# Side-chain swaps in a nanobody against a heavy-metal-associated domain protein

The target is a heavy-metal-associated domain-containing protein from Verrucomicrobiota.

Target sequence: MMIEIEVYAPGLRAESRLLELRGQMDLIPQVRYKVDTHHELVYFELDEPTEVSMKDVMEVFTNIGLQPRLVGQVPEELV

Starting nanobody, numbered sequentially along the chain: QVQLQESGGGLVQAGGSLRLSCAVSGITISNFVMYWYRQAPGKQRELVAIINPKGETDYADSAKGRFTISRDNTKNTVYLQMDNLKPEDTAVYYCNARTRRENYWGQGTQVTVSS

Folding the sequences together gives this model.
């Protein structure tokens, strides 16, 4: 079963932020992601079971100086 | 005690090449993502190159085609080969080693590219 998370990250399309995102995602390589650069959205896919928490996902953005906002509800599998 | 020691910087003419090394002690880098950053005077530090434990790499647009990051886990060392250097590459270059829980920085090495 696949868990999907969508995050809005204003500022993500700025120069070098996309590379920094790649650097953060390499720290959690079990998580797949896709970027919508125009809308500054990132879609994450996690397989169950997972050790990756919602905090780990949001830290991808805070570690590079962005203020992420979750789109929708926290998935129940990650509470 | 963890130590990241950069070396290989110096003065070079435009069009020239340098090879930076980051020798690491106190940890084994095989499970670390390794990064090269640089900071020019009056500018913010910027990410230049990434190499992950699988050996997959990525680069800033300004470095693509000219810079090559590599790792030698048996020597516990990461390299940045810099070719076709330009004056705008002038900066202090920093090595960074990370896992989810660990983050270590070197003290940097100066690269100066004259025209």
């Amino acid at each position: 079963m696949m868990i999907e998370i969508e995050v809005y990250a204003p500022g993500l399309r700025a120069e070098s932020r996309l590379l920094e995102l790649r650097g953060q995602m390499d720290l959690i390589p079990q998580v797949r992601y896709k970027v919508d650069t125009h809308h500054e959205l990132v879609y994450f896919e996690l397989d169950e079971p997972t050790e990756v928490s919602m905090k780990d996902v949001m830290e991808v953005f805070t570690n590079i100086g962005l203020q992420p906002r979750l789109v929708g509800q926290v998935p129940e599998e990650l509470v | 005690q963890v130590q990241l020691q950069e070396s290989g910087g110096g003065l070079v003419q435009a069009g020239g090449s340098l090879r930076l090394s980051c020798a690491v002690s106190g940890i084994t880098i095989s499970n670390f993502v390794m990064y090269w950053y640089r900071q020019a005077p009056g500018k913010q530090r910027e990410l230049v190159a990434i190499i992950n434990p699988k050996g997959e790499t990525d680069y800033a647009d300004s470095a693509k085609g000219r810079f090559t990051i590599s790792r030698d886990n048996t020597k516990n060392t990461v390299y940045l080969q810099m070719d076709n250097l330009k004056p705008e590459d002038t900066a202090v270059y920093y090595c960074n080693a990370r896992t989810r829980r660990e983050n270590y920085w070197g003290q940097g090495t100066q690269v100066t590219v004259s025209s």

All structures and binding changes here are computed predictions, not experimental observations.

## Step 1: T57Q and D58M

In the binder's CDR2, T57 grazes target R22, while D58 lies against target L19 and forms a salt bridge with R22. Are T57Q and D58M predicted to weaken or strengthen the binder's grip?

Result: They weaken it greatly, and no reliable bound structure emerges. Losing the negative charge beside R22 is a plausible cause, though neither swap is tested alone.

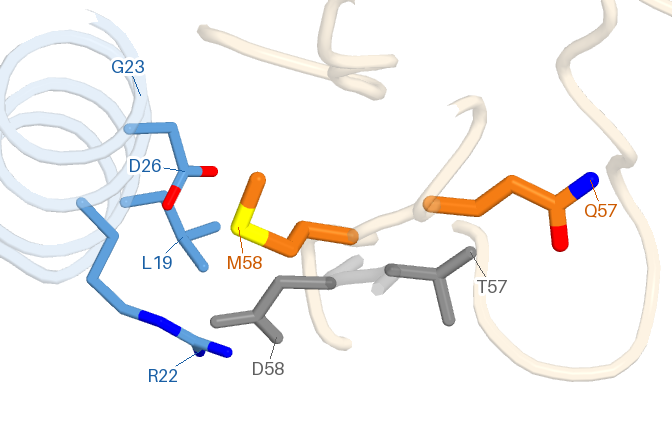
D58M and T57Q near target L19 and R22, with old side chains gray, new ones orange and target residues blue. In every panel, a dashed line is a polar contact in that particular model; the text follows the consensus of the predictions, so the two can differ.

## Step 2: R100Y

Binder R100, in CDR3, rests against target I28 and pairs with the charge of target D56. How would R100Y change the modelled interaction?

Result: It would weaken it sharply, leaving the binder's placement uncertain. Tyrosine cannot keep the salt bridge, and its rigid ring may fit poorly here.

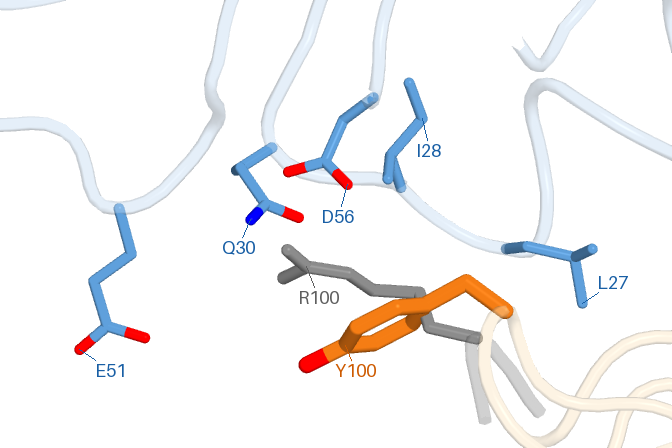
R100Y laid onto the earlier design's pose, near target I28 and D56.

## Step 3: R100N

R100N puts a small, neutral amide in place of the same arginine beside target I28 and D56. Which is predicted to bind more tightly, this variant or the starting design?

Result: The variant, which becomes the working design. N100 makes a backbone hydrogen bond with target N63. Binder Y37 and L47 gain hydrogen bonds to target E20 and S16, while binder Y35 leaves target G23. The salt bridge is evidently dispensable, and the shorter side chain may let the binder settle differently.

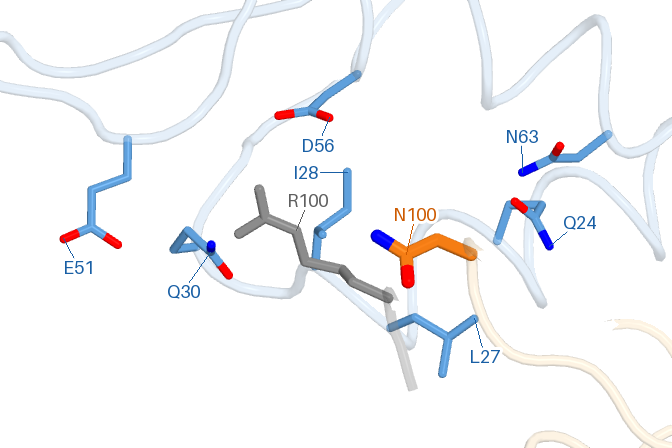
R100N near target I28, D56 and N63.

## Step 4: I50F and D58E

In the working design's CDR2, I50 only brushes target L19 and G23, and D58 contacts L19 and bridges to R22. Are I50F and D58E expected to loosen or tighten the grip?

Result: They tighten it, and both carry forward. F50 covers target L19, R22 and G23, and E58 keeps the salt bridge. Binder Y35 gains hydrogen bonds to target Q24 and the E20 backbone. The ring probably fills space over the side-chain-free glycine, but the swaps share the credit.

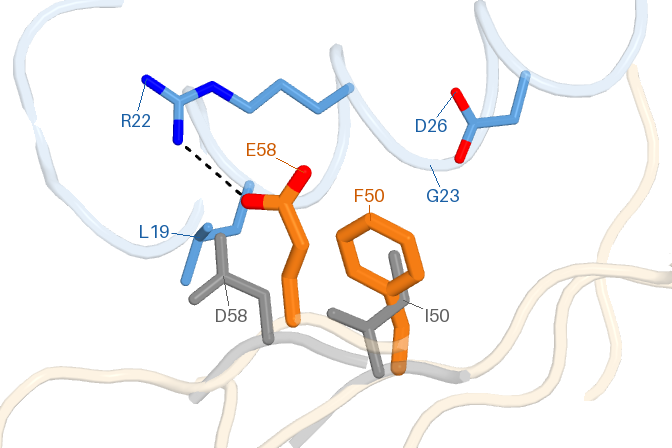
I50F and D58E near target L19, R22 and G23.

## Step 5: R98Q

Binder R98, in CDR3, lies along target Q24 and hydrogen-bonds to the backbone of target N63. What would R98Q do to predicted binding?

Result: It would weaken it greatly. Q98 hydrogen-bonds to Q24 and touches target L27, but the N63 bond goes, as does binder Y35's hold on target E20. Glutamine's new contacts seem not to offset those losses in this setting.

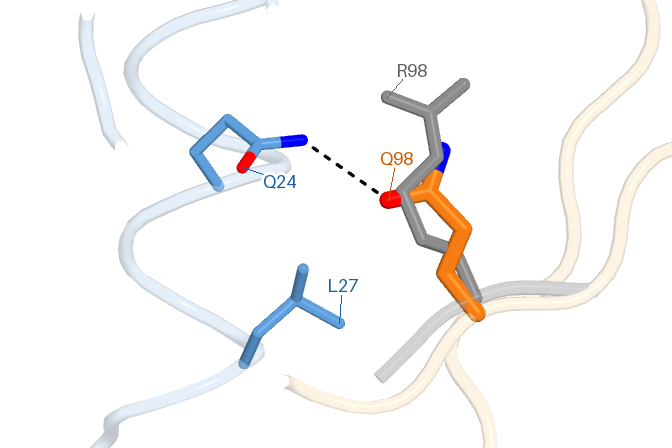
R98Q near target Q24 and L27, with the old binder laid onto the new pose.

## Step 6: R98I

R98I replaces that same contact with target Q24 and N63 by a branched, nonpolar side chain. Does the model favor this variant or the working design?

Result: The working design, by far. I98 touches Q24 and N63 but cannot hydrogen-bond through its side chain, and binder L47 and D61 lose their bonds to target S16 and E15. This site may need a polar partner.

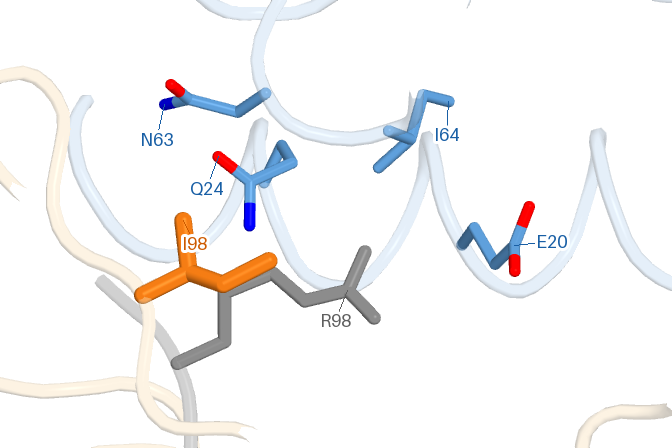
R98I near target Q24 and N63.

## Step 7: Y35L and Y59H

Binder Y35, in CDR1, hydrogen-bonds to target Q24 and the E20 backbone, while Y59, in CDR2, skims target L19. Do Y35L and Y59H weaken or strengthen the computed grip?

Result: They weaken it severely, and the model finds no dependable placement. Leucine lacks both ring and hydroxyl, making Y35L the likelier cause, though Y59H may contribute.

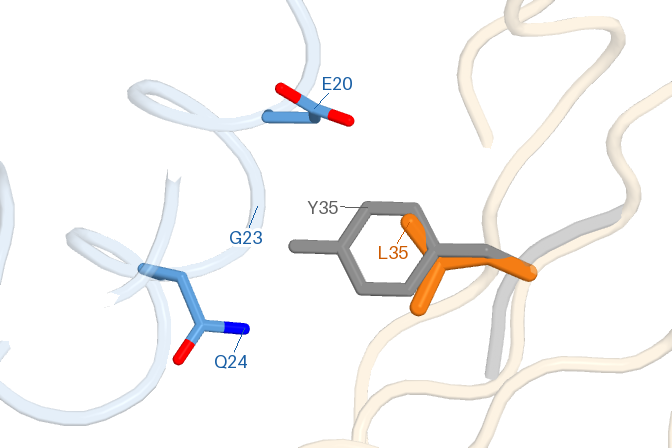
Y35L laid onto the earlier design's pose, near target E20, G23 and Q24.

## Step 8: Y35F and R98Q

Y35F removes the hydroxyl from the binder tyrosine that meets target E20 and Q24, and R98Q shortens the side chain reaching Q24 and N63. How would the pair change the predicted interaction?

Result: It would strengthen it, and both swaps join the working design. F35 sits against target G23, while Q98 hydrogen-bonds to Q24 and touches L27. Since R98Q alone fares badly, Y35F makes the difference when glutamine is present. Perhaps losing the hydroxyl lets the ring settle closer to the helix. Y35F is not tested with R98.

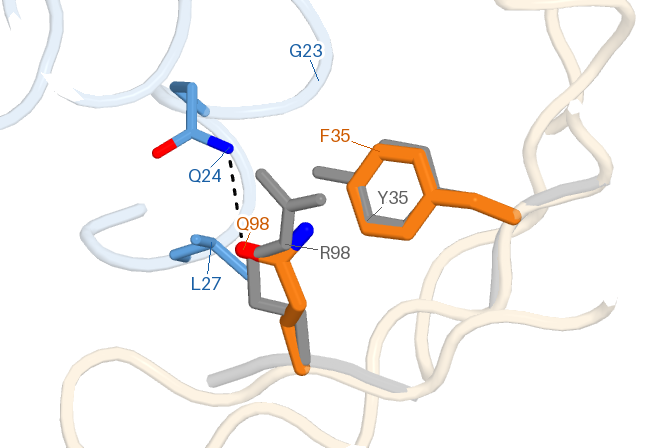
R98Q and Y35F near target G23, Q24 and L27, with the old binder laid onto the new pose.

## Step 9: Y59Q and R101K

Binder Y59 has only a glancing contact with target L19, and R101, in CDR3, forms a salt bridge with target D56. Which is expected to bind more tightly, the Y59Q and R101K variant or the working design?

Result: Neither; they look about equivalent, so the working design stays. Q59 still skims L19, and K101 makes no lasting contact. The bridge to D56 apparently contributes little.

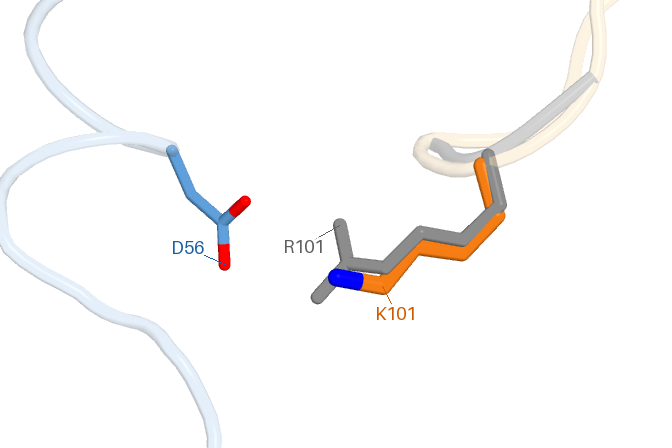
R101K near target D56.

## Step 10: F50L and T99I

Binder F50 covers target L19, R22 and G23, and T99, in CDR3, grazes target L27. Are F50L and T99I predicted to loosen or tighten the grip?

Result: They loosen it drastically, with no trustworthy complex. Leucine may cover the helix less well than a flat ring, but T99I could also be responsible.

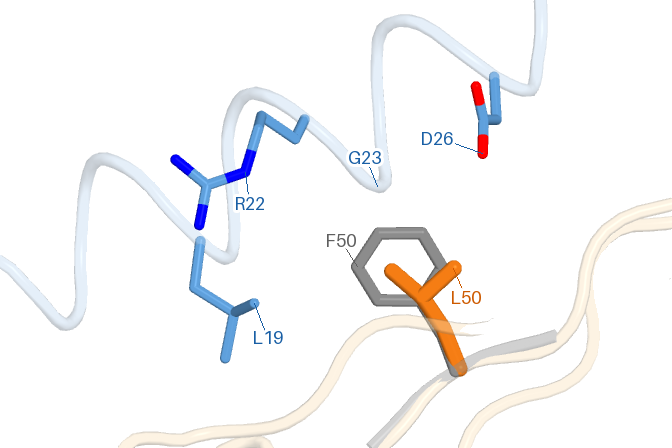
F50L laid onto the earlier design's pose, near target L19, R22 and G23.

## Step 11: Q98E and R101K

Binder Q98 hydrogen-bonds to target Q24 and touches L27, while R101 pairs with target D56. How would Q98E and R101K alter modelled binding?

Result: They would weaken it greatly, leaving the binding position unresolved. R101K is tolerated in step 9, so suspicion falls on Q98E, which removes a hydrogen-bond donor and brings negative charge to an already acidic face.

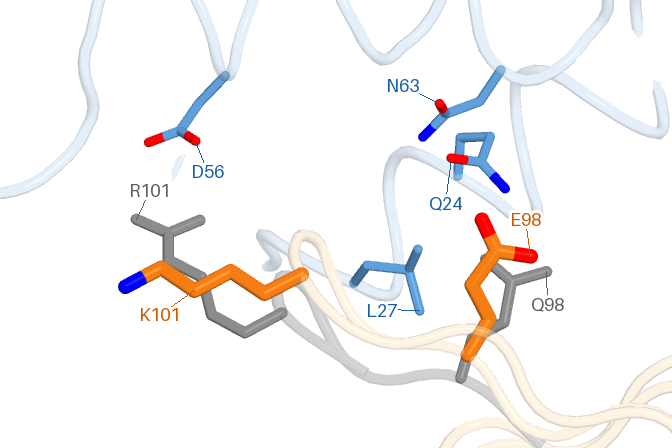
Q98E and R101K laid onto the earlier design's pose, near target Q24, L27 and D56.

## Step 12: F35N and Y59D

Binder F35 rests on target G23, and Y59 brushes target L19. Between the F35N and Y59D variant and the working design, which has the tighter predicted hold?

Result: The working design, by a wide margin. N35 loses regular contact with the target, D59 still only skims L19, and binder Q98 leaves target L27. Asparagine is probably too small to replace the ring, although the added charge at 59 may matter too.

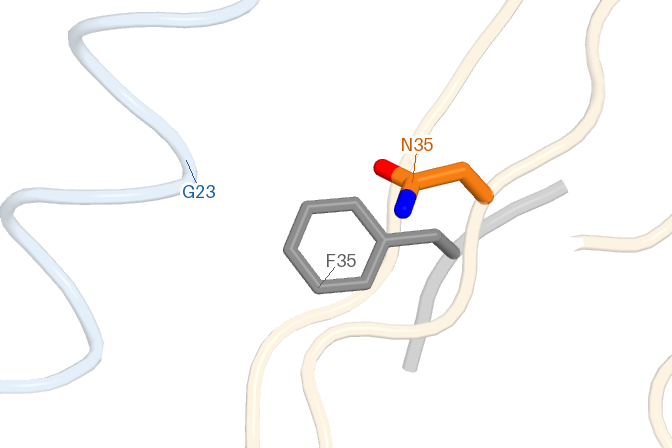
F35N near target G23.

## Step 13: F50W and T99I

F50W enlarges the binder ring lying over target L19, R22 and G23, and T99I replaces the threonine at the edge of target L27. Do they weaken or strengthen the expected grip?

Result: They weaken it sharply, and the binder cannot be placed with confidence. Tryptophan may be too bulky, but T99I is shared with step 10 and could explain both outcomes.

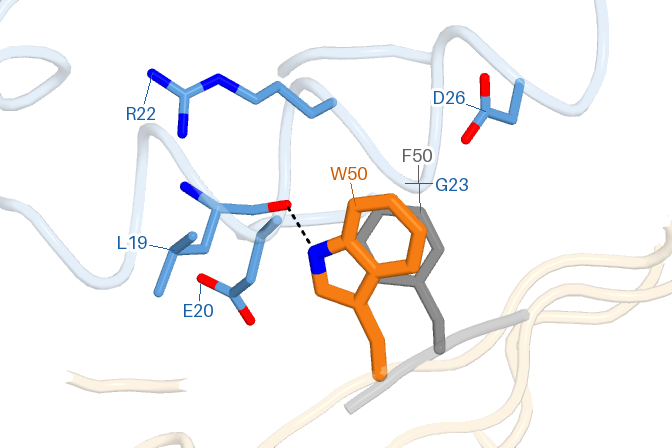
F50W near target L19, R22 and G23.

## Step 14: Y59H and Q98P

Binder Y59 lightly touches target L19, and Q98 engages target Q24 and L27. What would Y59H and Q98P do to the computed interaction?

Result: They would weaken it severely, with no convincing bound arrangement. Proline cannot supply the hydrogen bond and may distort CDR3, though the effect of Y59H cannot be separated out.

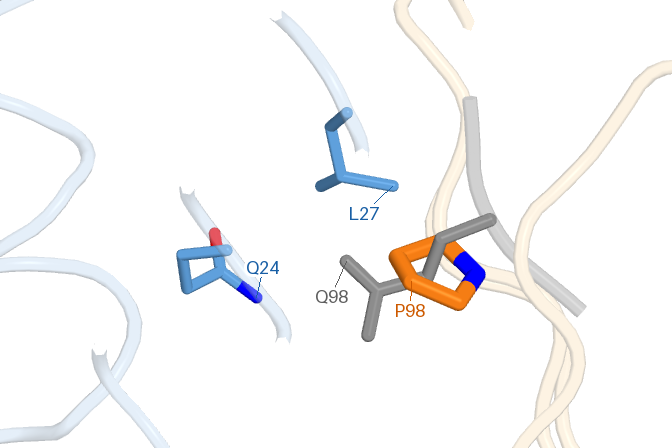
Q98P laid onto the earlier design's pose, near target Q24 and L27.

## Step 15: V33L and Q98I

Binder V33, in CDR1, nestles against target D26 and L27, while Q98 meets Q24 and L27. Is the V33L and Q98I variant or the working design predicted to bind more tightly?

Result: The working design, by far. L33 touches target G23 and L27, and I98 touches N63 without bonding to Q24. Binder F35 loses G23, and F50 loses target R22. The larger leucine may crowd the rings, compounding the missing hydrogen bond.

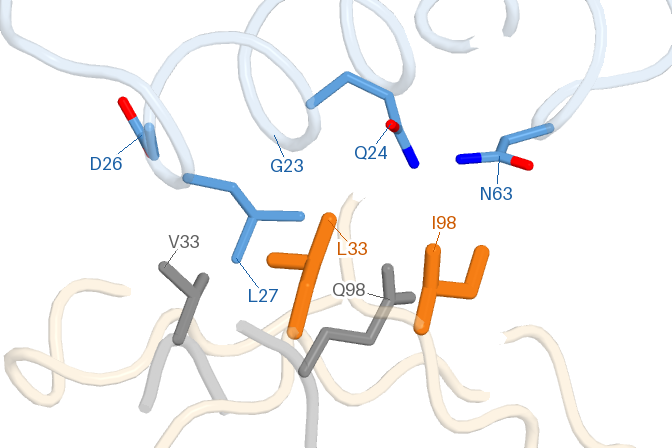
V33L and Q98I near target G23, Q24, L27 and N63.

## Step 16: N31T and F50I

Binder N31, in CDR1, makes no consistent target contact, whereas F50 spans target L19, R22 and G23. Do N31T and F50I loosen or tighten the modelled grip?

Result: They loosen it. T31 stays clear of the target, I50 reaches only L19, and binder N52 loses its hydrogen bond to target D26. Reduced coverage at 50 is the likely reason.

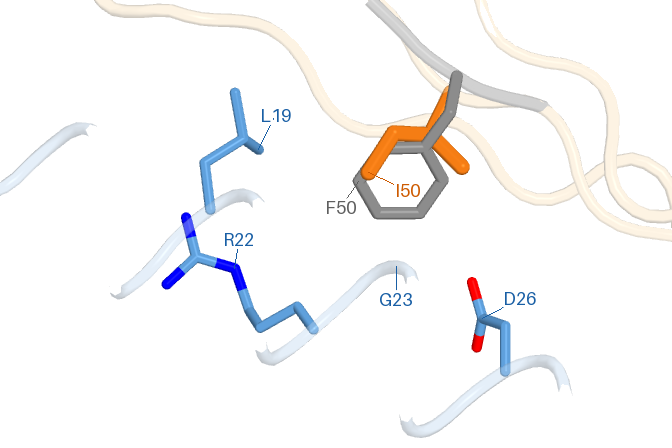
F50I near target L19, R22, G23 and D26.

## Step 17: Q98L

Q98L puts a nonpolar residue of similar size in place of the binder glutamine touching target Q24 and L27. How would it change predicted binding?

Result: It would weaken it greatly, and no reliable complex forms in the model. This lone swap suggests that the amide's hydrogen bond to Q24 matters more than extra hydrophobic surface beside L27.

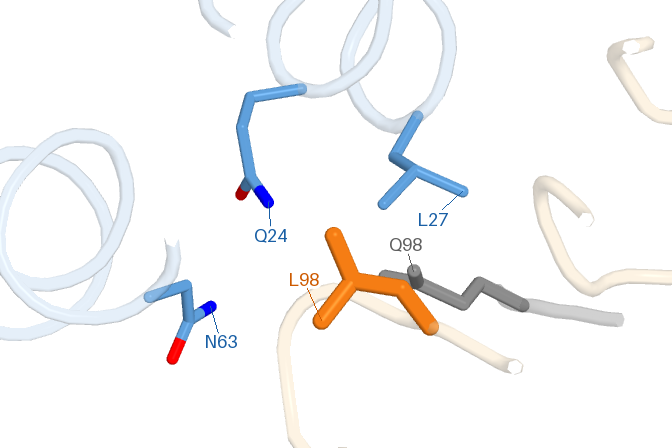
Q98L near target Q24, L27 and N63.

## Step 18: F50L and N52D

In the binder's CDR2, F50 lies across target L19, R22 and G23, and N52 hydrogen-bonds to target D26. Which does the model favor, the F50L and N52D variant or the working design?

Result: The working design, by a large margin. L50 merely grazes the helix, and D52 sets a negative charge beside D26. Poorer packing and repulsion probably both contribute.

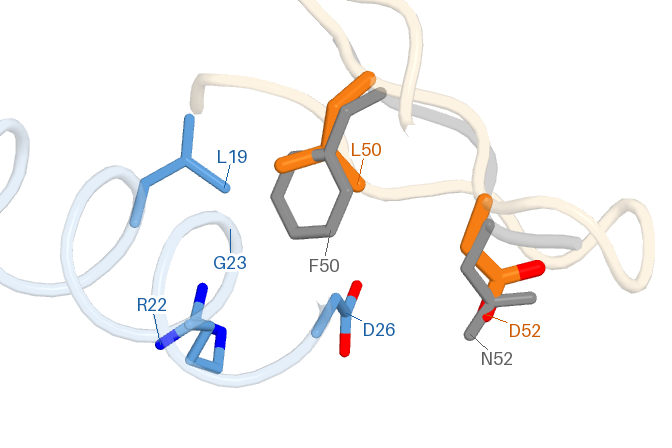
F50L and N52D near target L19, R22, G23 and D26.

## Step 19: E58K and N100Y

Binder E58 forms a salt bridge with target R22, and N100 leans on target I28. Are E58K and N100Y predicted to weaken or strengthen the grip?

Result: They weaken it. K58 still touches R22 but now shares its charge, while Y100 keeps I28 and hydrogen-bonds to target D56. The charge reversal is a likely cost, though tyrosine at 100 also fares poorly in step 2.

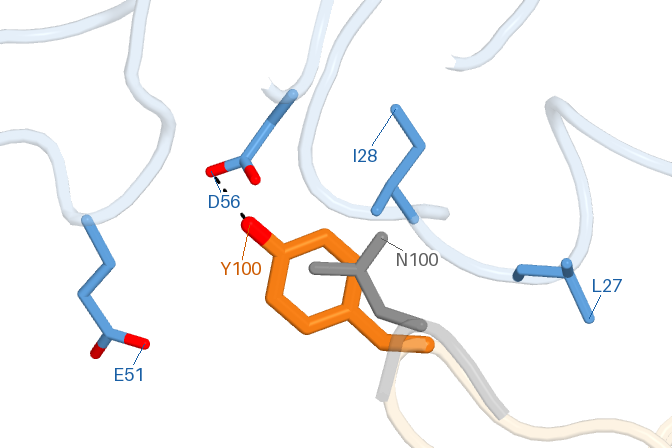
N100Y near target I28 and D56.

## The best design overall

The working design from step 8 carries Y35F, I50F, D58E, R98Q and R100N. It is predicted to bind far better than the starting nanobody, with a confidently modelled interface.

Final sequence: QVQLQESGGGLVQAGGSLRLSCAVSGITISNFVMFWYRQAPGKQRELVAFINPKGETEYADSAKGRFTISRDNTKNTVYLQMDNLKPEDTAVYYCNAQTNRENYWGQGTQVTVSS

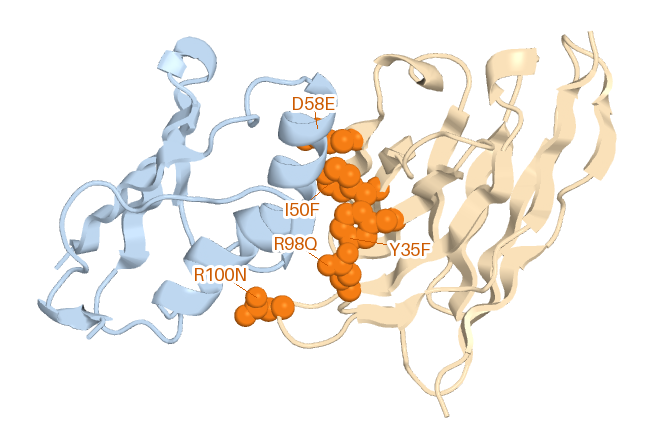
The final complex, with the target pale blue, the binder pale orange and side chains that differ from the start as orange spheres.

## What does this target want from a binder?

The predictions favor flat, nonpolar cover over the target helix around L19 and G23. Phenylalanines at binder 35 and 50 provide it, flanked by V33 against target D26 and L27, and framework L47 against target L19 and E20.

Around that core, they favor an acid at binder 58 for target R22, a neutral amide at 52 for target D26, and a small asparagine at 100 beside target I28. Glutamine at 98 suits target Q24, but is favored only together with F35. The salt bridge from binder 101 to target D56 appears optional.

The predictions argue against nonpolar residues, proline or glutamate at binder 98, an acid at 52, loss of the acid at 58, tyrosine at 100, and replacing either phenylalanine ring with the smaller or larger side chains tried. Much of this evidence comes from paired swaps, so the blame on any single residue remains an inference.